# Changes to a nanobody directed at TnpV

The target was the transposon-encoded protein TnpV from Lachnospiraceae.

Target sequence: MAGITGIQYREVDGLQYPVLEGTMSEETVMATLGKYGRMAARDLQENDPDRYGMMLLSGMLLPKMQEVQEQAETLHEEIAEKLVQAWMAQDNVNPYDTMKMTGLRTQAEMEAEEEVIREVIHQMR

Starting nanobody, numbered sequentially along the chain: QVQLVESGGGLVQAGGSLRLSCAASESLSNLVSMGWFRQAPGPEREFVATINLIIDTLYYRNSVKGRFTISRDNAKNTVYLQMNNMKPEDTAVYYCAASRHLPVDDPDLFEYWGQGTQVTVSS

Predicted structure:
């Protein structure tokens, strides 16, 4: 596409913005993101809707939220693994006890998520 | 049971500095969160600064940001609070706290506590 072939507009907060040809719809962006990417996008939309709208219309929302998603997923894995290791050592959990290990992992995933939301998602604010 | 021993408290003039130390009885790798709370006259311990020992994320009460710094030394199993530009309202008993979970600033969620060290800032 060498130039402007058609300009469509969408309304954001009462204002009209041109939709760039080839950009993904908001629905497609959200369907493409994973859990943390969608959390990041919704948090940005709530706390800086003008920036959210500009990023969506320019085609930058998806790649930027994917960057945040990757940071969040990396941090989540690091925290959860370290929690499991610390609690296994603290409680002398037999690593072959599948039921106890599953319980530790489930708790670690919950606590890791809380911390990732604080440290990655809410830090965009 | 983790034991925490504070040191470094004392008297300092306004604008001065102190460094608090908190030595843990076991490796910091077995703990997840550690930090400092303080109590002036009154019933509640006030959040000052904590560190997420897993990822080295630092948390500060707003009134101490830029003046206080939390840090750690894994070889000594110790966490420090460097307090600069101290003010009379910083006067309190400072308590070290630790957890095997990730509380950030809620003293009710920390399970291990030191006995406290007095810090007094004179005008």
């Amino acid at each position: 596409m060498a130039g402007i072939t058609g300009i469509q507009y969408r309304e954001v907060d009462g204002l009209q913005y041109p939709v760039l040809e080839g950009t993904m719809s908001e629905e497609t962006v959200m369907a493409t993101l994973g859990k943390y990417g969608r959390m990041a996008a919704r948090d940005l939309q709530e706390n800086d809707p003008d920036r959210y709208g500009m990023m969506l219309l320019s085609g930058m929302l998806l790649p930027k939220m994917q960057e945040v998603q990757e940071q969040a997923e990396t941090l989540h894995e690091e925290i959860a693994e370290k929690l499991v290791q610390a609690w296994m050592a603290q409680d002398n959990v037999n690593p072959y006890d599948t039921m106890k290990m599953t319980g530790l992992r489930t708790q670690a995933e919950m606590e890791a998520e809380e911390e990732v939301i604080r440290e990655v998602i809410h830090q965009m604010r | 049971q983790v034991q925490l021993v504070e040191s470094g408290g004392g008297l300092v003039q306004a604008g001065g500095s102190l460094r608090l130390s908190c030595a843990a009885s076991e490796s910091l790798s077995n703990l997840v969160s550690m930090g400092w709370f303080r109590q002036a006259p009154g019933p509640e311990r006030e959040f000052v600064a904590t560190i997420n020992l897993i990822i080295d994320t630092l948390y500060y009460r707003n009134s101490v940001k830029g003046r206080f710094t939390i840090s750690r030394d894994n070889a000594k199993n110790t966490v420090y609070l460097q307090m600069n530009n101290m003010k009379p309202e910083d006067t309190a008993v400072y308590y070290c706290a630790a957890s095997r979970h990730l509380p950030v600033d809620d003293p009710d969620l920390f399970e291990y506590w030191g006995q406290g060290t007095q810090v007094t800032v004179s005008s």

All structures were computed, and every effect described reflects a model's assessment of the predicted interface rather than a measurement.

Step 1. Changing serine 29 to arginine, isoleucine 54 to leucine and tyrosine 59 to asparagine was predicted to boost binding. In CDR2, Leu54 kept its hold on the target's Lys82 and Leu83 but left Ile79, while neighboring Ile55 reached the target's Glu78. Asn59 gave up the tyrosine's hydrogen bonds to target Glu115 and Glu119, and CDR1 position 29 still only grazed target Ala86. These contacts did not readily explain the gain. The variant became the parent, the design on which further changes were made.

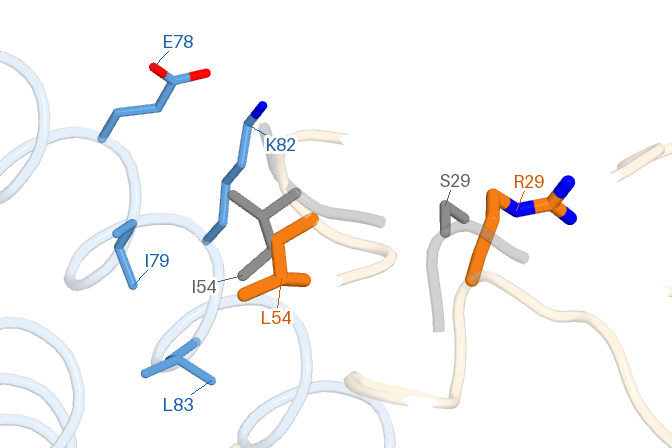
Isoleucine 54 to leucine and serine 29 to arginine with target Glu78, Ile79, Lys82 and Leu83 (old side chains gray, new ones orange, target residues blue). Dashes in these pictures mark polar contacts in a single prediction; some don't hold up in repeat predictions, and the text doesn't count them.

Step 2. With asparagine 30 to histidine, histidine 101 to arginine and leucine 102 to threonine, the design scored far below the parent. It could not be placed reliably on the target. In the parent's CDR3, His101 had met target Trp87 and hydrogen-bonded to Glu111, and Leu102 had rested against target Glu115. Disturbing this pair was a plausible cause, though the CDR1 change could not be excluded.

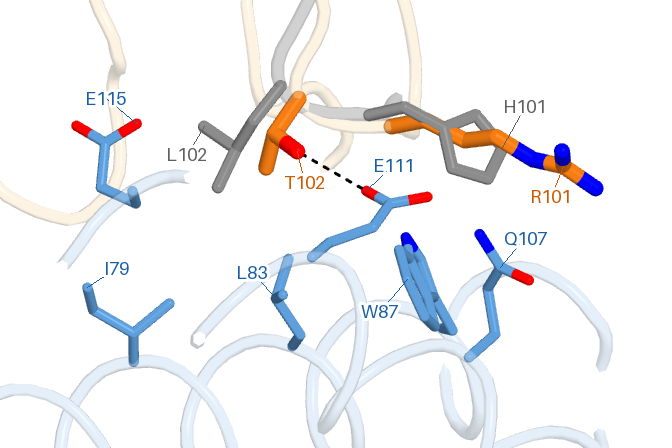
Leucine 102 to threonine and histidine 101 to arginine, with target Trp87, Glu111 and Glu115.

Step 3. Predicted affinity decreased on changing isoleucine 55 to leucine, threonine 57 to lysine and arginine 100 to proline. Leu55 traded target Glu78 for Glu115, and Lys57 formed a salt bridge with target Glu119 but lost the threonine's hydrogen bond to Glu115. In CDR3, Pro100 kept a backbone hydrogen bond to target Trp87 but none of the arginine's contact with Gln90. The new charge pair apparently could not offset the losses.

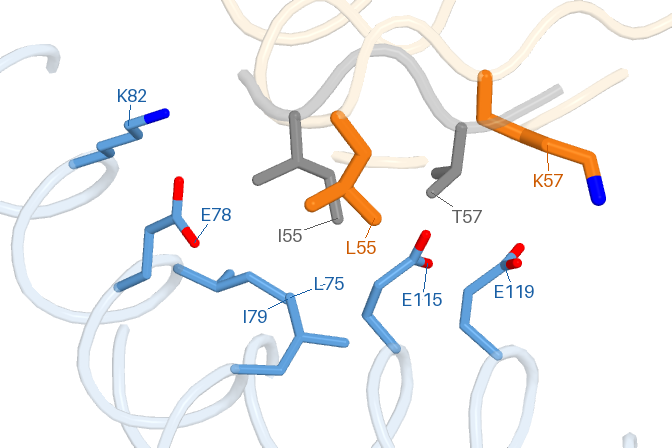
Isoleucine 55 to leucine and threonine 57 to lysine, with target Leu75, Ile79, Glu115 and Glu119.

Step 4. Changing leucine 102 to methionine left predicted affinity about the same. The longer, flexible side chain reached the target's hydrophobic Ile79 and Leu83, but the backbone hydrogen bond to Glu111 disappeared, as did the bond from binder Asn52 to target Glu115. Gains and losses may have canceled, and leucine was retained.

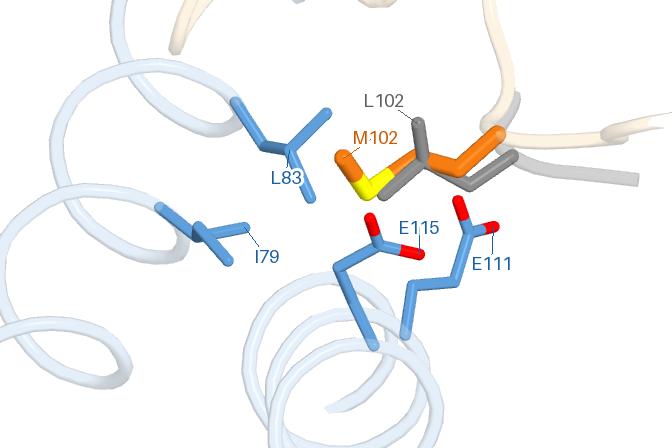
Leucine 102 to methionine, with target Ile79, Leu83, Glu111 and Glu115.

Step 5. The change of leucine 102 to tyrosine was strongly disfavored by the calculation. No dependable binding arrangement emerged. Since methionine had been tolerated, the space beside target Glu115 probably accepted a pliable nonpolar chain more easily than a rigid, bulky ring.

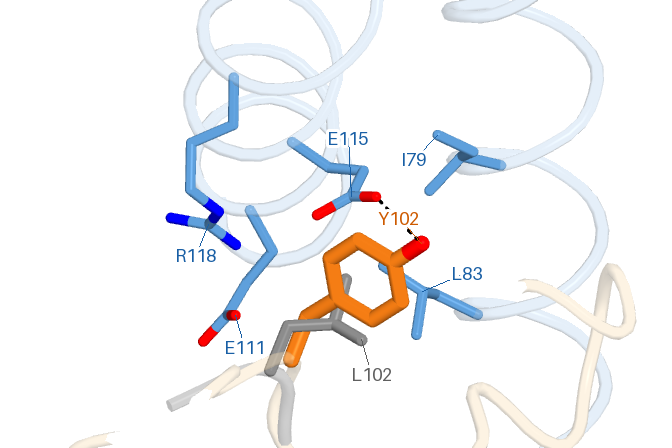
Leucine 102 to tyrosine, with target Ile79, Leu83, Glu111, Glu115 and Arg118.

Step 6. A variant carrying leucine 58 to threonine, asparagine 59 to tyrosine and phenylalanine 110 to tryptophan scored level with the parent. The restored Tyr59 again hydrogen-bonded to target Glu115 and Glu119, whereas binder positions 58 and 110 had no lasting contact in either form. As in step 1, the tyrosine's bonds seemed dispensable, and the parent was kept.

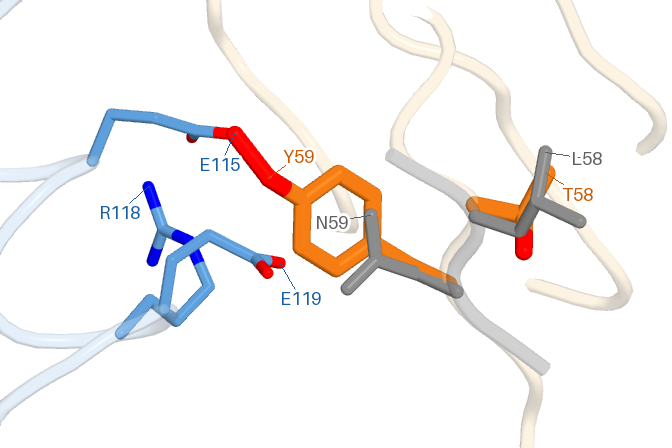
Asparagine 59 to tyrosine and leucine 58 to threonine, with target Glu115, Arg118 and Glu119.

Step 7. Changing asparagine 52 to proline was predicted to diminish binding sharply. The model found no convincing complex. Proline could not donate the hydrogen bond that Asn52 had made to target Glu115, but that bond had also vanished in step 4 without net cost, so distortion of the CDR2 backbone may have mattered more.

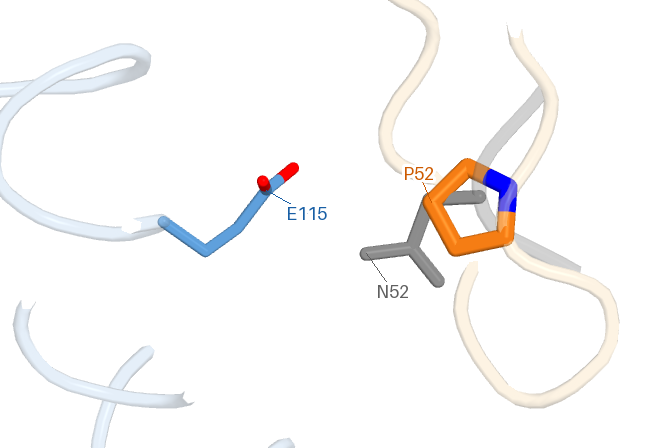
Asparagine 52 to proline, with target Glu115.

Step 8. After the change of leucine 54 to threonine, the nanobody was predicted to bind far more weakly. Its position on the target became uncertain. Leucine had lain against target Lys82 and Leu83, and the shorter, more polar threonine probably covered too little of this helical surface.

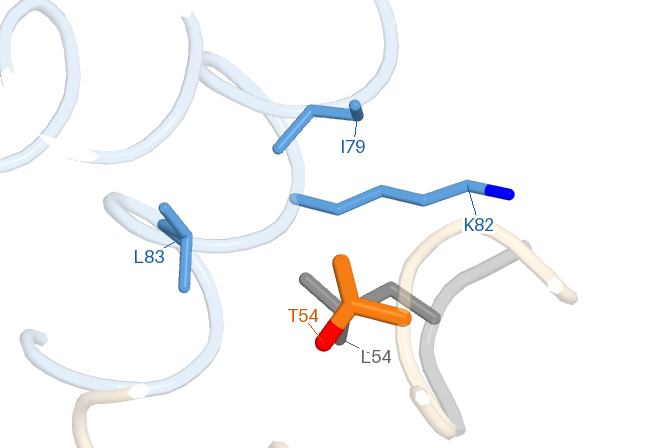
Leucine 54 to threonine, laid onto the parent's pose, with target Ile79, Lys82 and Leu83.

Step 9. Together, asparagine 52 to phenylalanine, arginine 100 to serine and histidine 101 to serine caused a large decrease in predicted affinity. No trustworthy pose remained. Phenylalanine could not hydrogen-bond to target Glu115, and the serines were probably too short to replace contacts with target Trp87, Gln90 and Glu111. Any of these losses could have been responsible.

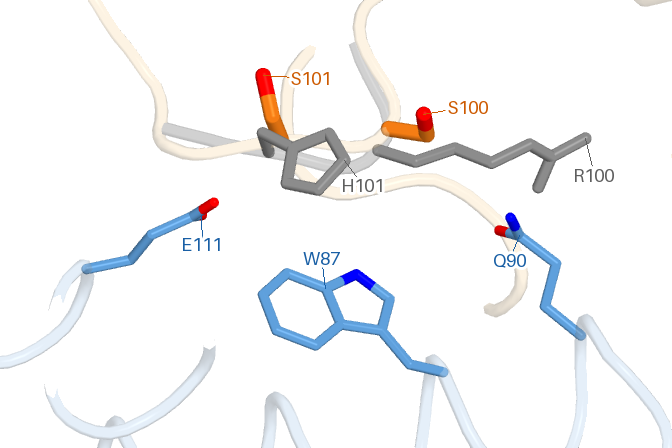
Histidine 101 to serine and arginine 100 to serine, with target Trp87, Gln90 and Glu111.

Step 10. The combination of glutamate 26 to glutamine, asparagine 30 to threonine and valine 104 to proline scored above the parent. In CDR1, Gln26 now brushed target Gln90, and Thr30 made a backbone hydrogen bond to it. Pro104 lay against target Arg118, as valine had. Elsewhere, binder Arg100 gained a salt bridge with target Asp91, and binder Leu102 reached target Leu83. Removing a negative charge or stiffening CDR3 may have helped, but no change was tested alone. This variant became the parent.

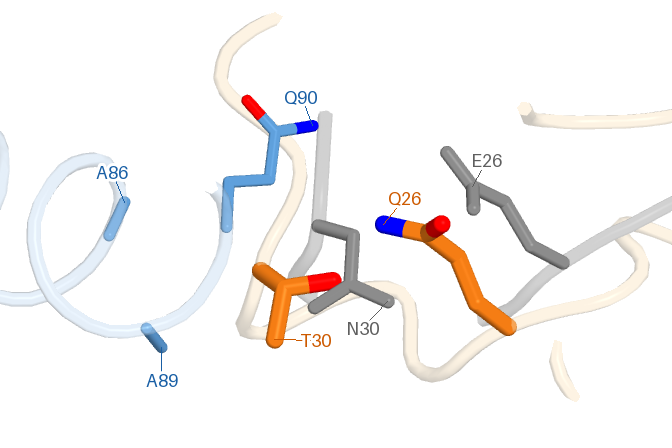
Asparagine 30 to threonine and glutamate 26 to glutamine, with target Ala86, Ala89 and Gln90.

Step 11. Changing leucine 54 to aspartate, arginine 100 to lysine and proline 104 to isoleucine was heavily disfavored by the calculation. The complex could not be modelled with confidence. Aspartate would have put a charge where leucine met target Leu83, a likely penalty given step 8, although the CDR3 changes may have contributed.

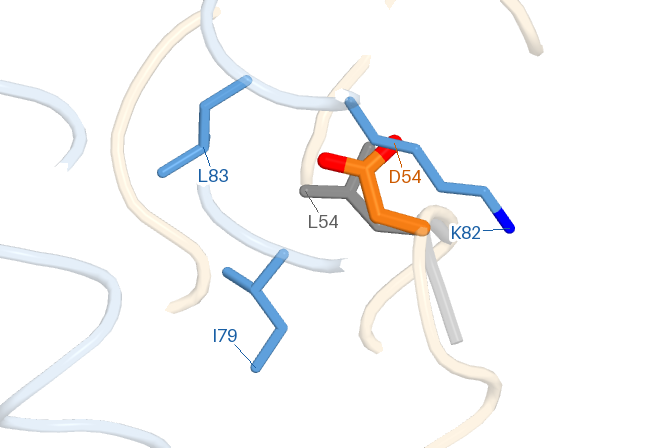
Leucine 54 to aspartate, laid onto the parent's pose, with target Ile79, Lys82 and Leu83.

Step 12. Predicted affinity fell steeply with threonine 30 to lysine, arginine 100 to lysine and histidine 101 to asparagine. Lys30 and Asn101 preserved their predecessors' contacts with target Gln90 and Glu111, respectively. Lys100, however, lost the hydrogen bond to Gln90 and the salt bridge with target Asp91. This suggested that arginine's broad guanidinium group offered more than charge alone, though the change was not isolated.

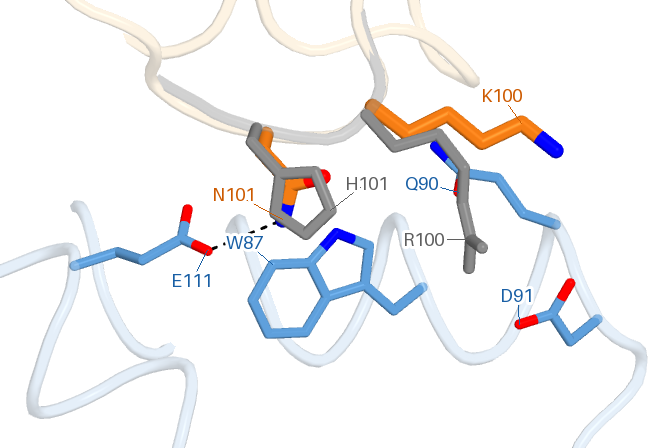
Arginine 100 to lysine and histidine 101 to asparagine, with target Trp87, Gln90, Asp91 and Glu111.

Step 13. A design with threonine 30 to aspartate, valine 32 to proline and arginine 100 to proline was predicted to bind more weakly. In CDR1, Pro32 still met target Leu83, but Asp30 lost the backbone hydrogen bond to target Gln90. Pro100 kept only its backbone bond to target Trp87. A looser grip around Gln90 and Asp91 was a likely explanation.

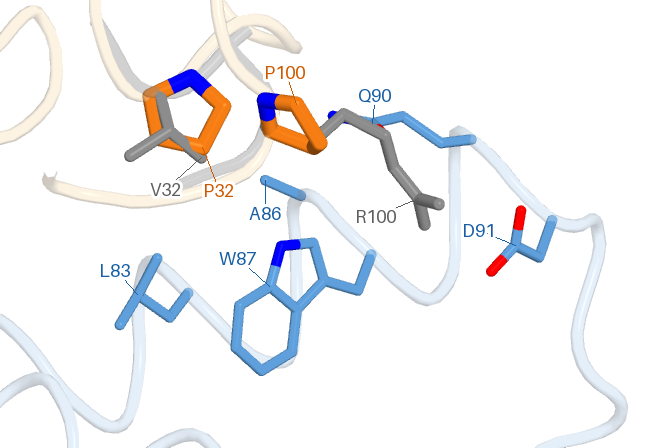
Arginine 100 to proline and valine 32 to proline, with target Leu83, Trp87, Gln90 and Asp91.

Step 14. Changing threonine 30 to proline, threonine 57 to aspartate and arginine 100 to lysine was predicted to diminish binding greatly. The model settled on no credible arrangement. Asp57 might have repelled target Glu119, while the other changes affected residues that had bonded to target Gln90.

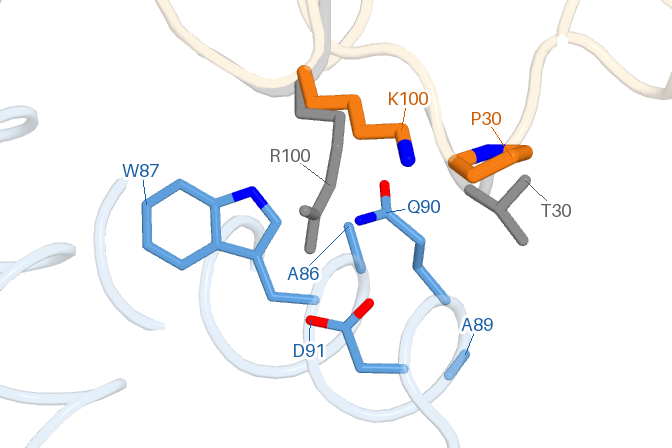
Arginine 100 to lysine and threonine 30 to proline, with target Trp87, Gln90 and Asp91.

Step 15. The calculation disfavored glutamine 26 to glutamate, valine 32 to isoleucine and threonine 57 to arginine, made together. Ile32 stayed against target Leu83, and Arg57 formed a salt bridge with target Glu119. Glu26 lost touch with target Gln90, however, and binder Arg100 lost its salt bridge with target Asp91. That bridge had appeared alongside Gln26, hinting that a negative charge at binder position 26 interfered with it.

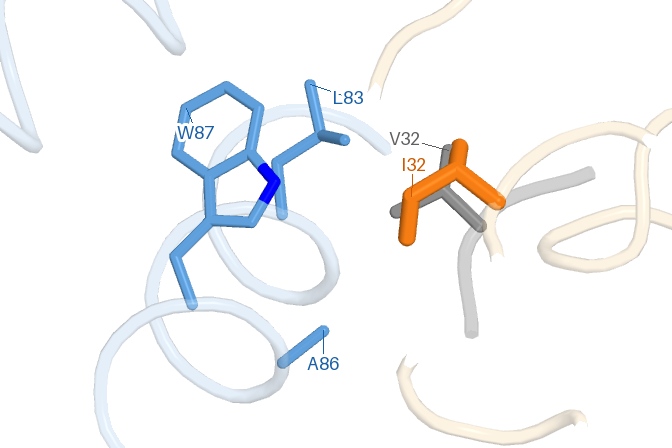
Valine 32 to isoleucine, with target Leu83, Ala86 and Trp87.

Step 16. With leucine 54 to methionine alone, the design scored below the parent. Methionine made the same contacts with target Lys82 and Leu83, so these did not explain the decline. A branched, less flexible hydrophobic side chain may simply have fitted better.

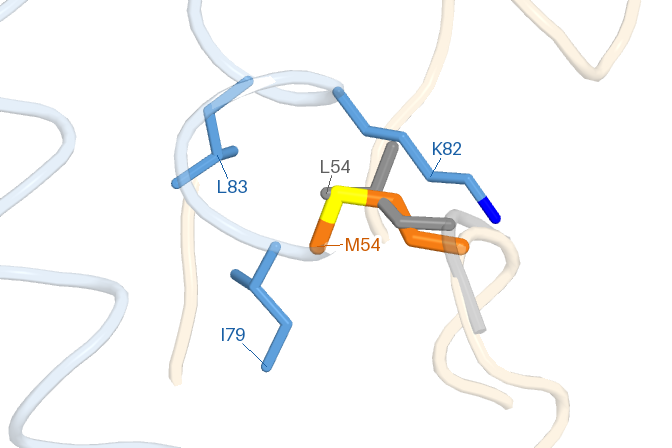
Leucine 54 to methionine, with target Ile79, Lys82 and Leu83.

Step 17. Changing threonine 30 to asparagine increased predicted affinity. The restored Asn30 kept the backbone hydrogen bond to target Gln90 and also settled against Ala89. This closer fit apparently outweighed the loss of binder Arg100's packing against Gln90 and of binder Leu102's backbone bond to target Glu111. The change was kept, and it suggested that the gain in step 10 had come from position 26, position 104 or both.

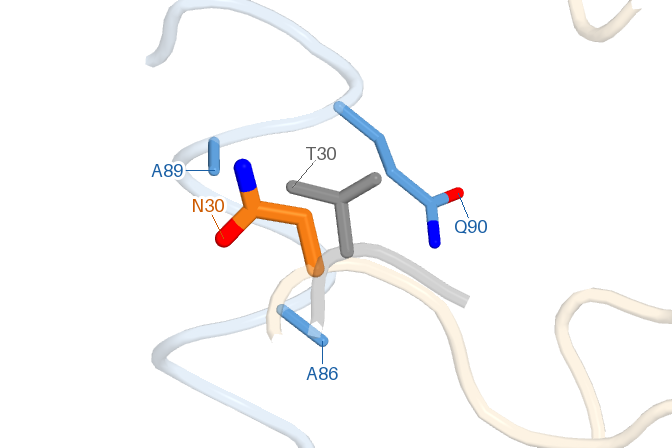
Threonine 30 to asparagine, with target Ala86, Ala89 and Gln90.

The design from step 17 was the best overall. It carried Gln26, Arg29, Leu54, Asn59 and Pro104 and was predicted to bind far more tightly than the starting nanobody, although its modelled interface was only moderately certain.

Final sequence: QVQLVESGGGLVQAGGSLRLSCAASQSLRNLVSMGWFRQAPGPEREFVATINLLIDTLNYRNSVKGRFTISRDNAKNTVYLQMNNMKPEDTAVYYCAASRHLPPDDPDLFEYWGQGTQVTVSS

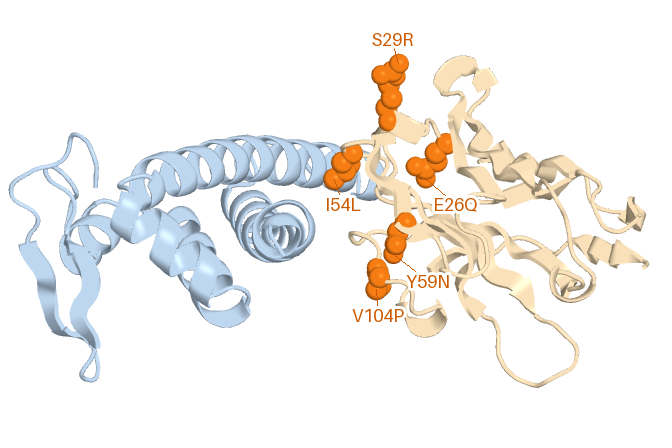
The final complex, with the target pale blue, the nanobody pale orange and the side chains that differ from the start as orange spheres.

Against this helical site, the predictions favored a hydrophobic core with polar contacts around it. Binder Val32, Leu54 and Ile55 covered the target stretch from Leu75 to Leu83, with leucine preferred at 54 over methionine and especially threonine. Binder Asn30 suited target Ala89 and Gln90, while Arg100 engaged target Trp87, Gln90 and Asp91. Binder His101 bonded to target Glu111 and Asn52 to target Glu115, beside which position 102 accepted leucine or methionine.

The calculations argued against proline at binder position 52, tyrosine at 102 and small polar residues at 54. Every replacement of Arg100, His101 or Thr57 also accompanied a decline, though always with other changes. Extra bonds to target Glu119, whether from Tyr59 or a positive residue at 57, brought no net predicted gain in the combinations tried.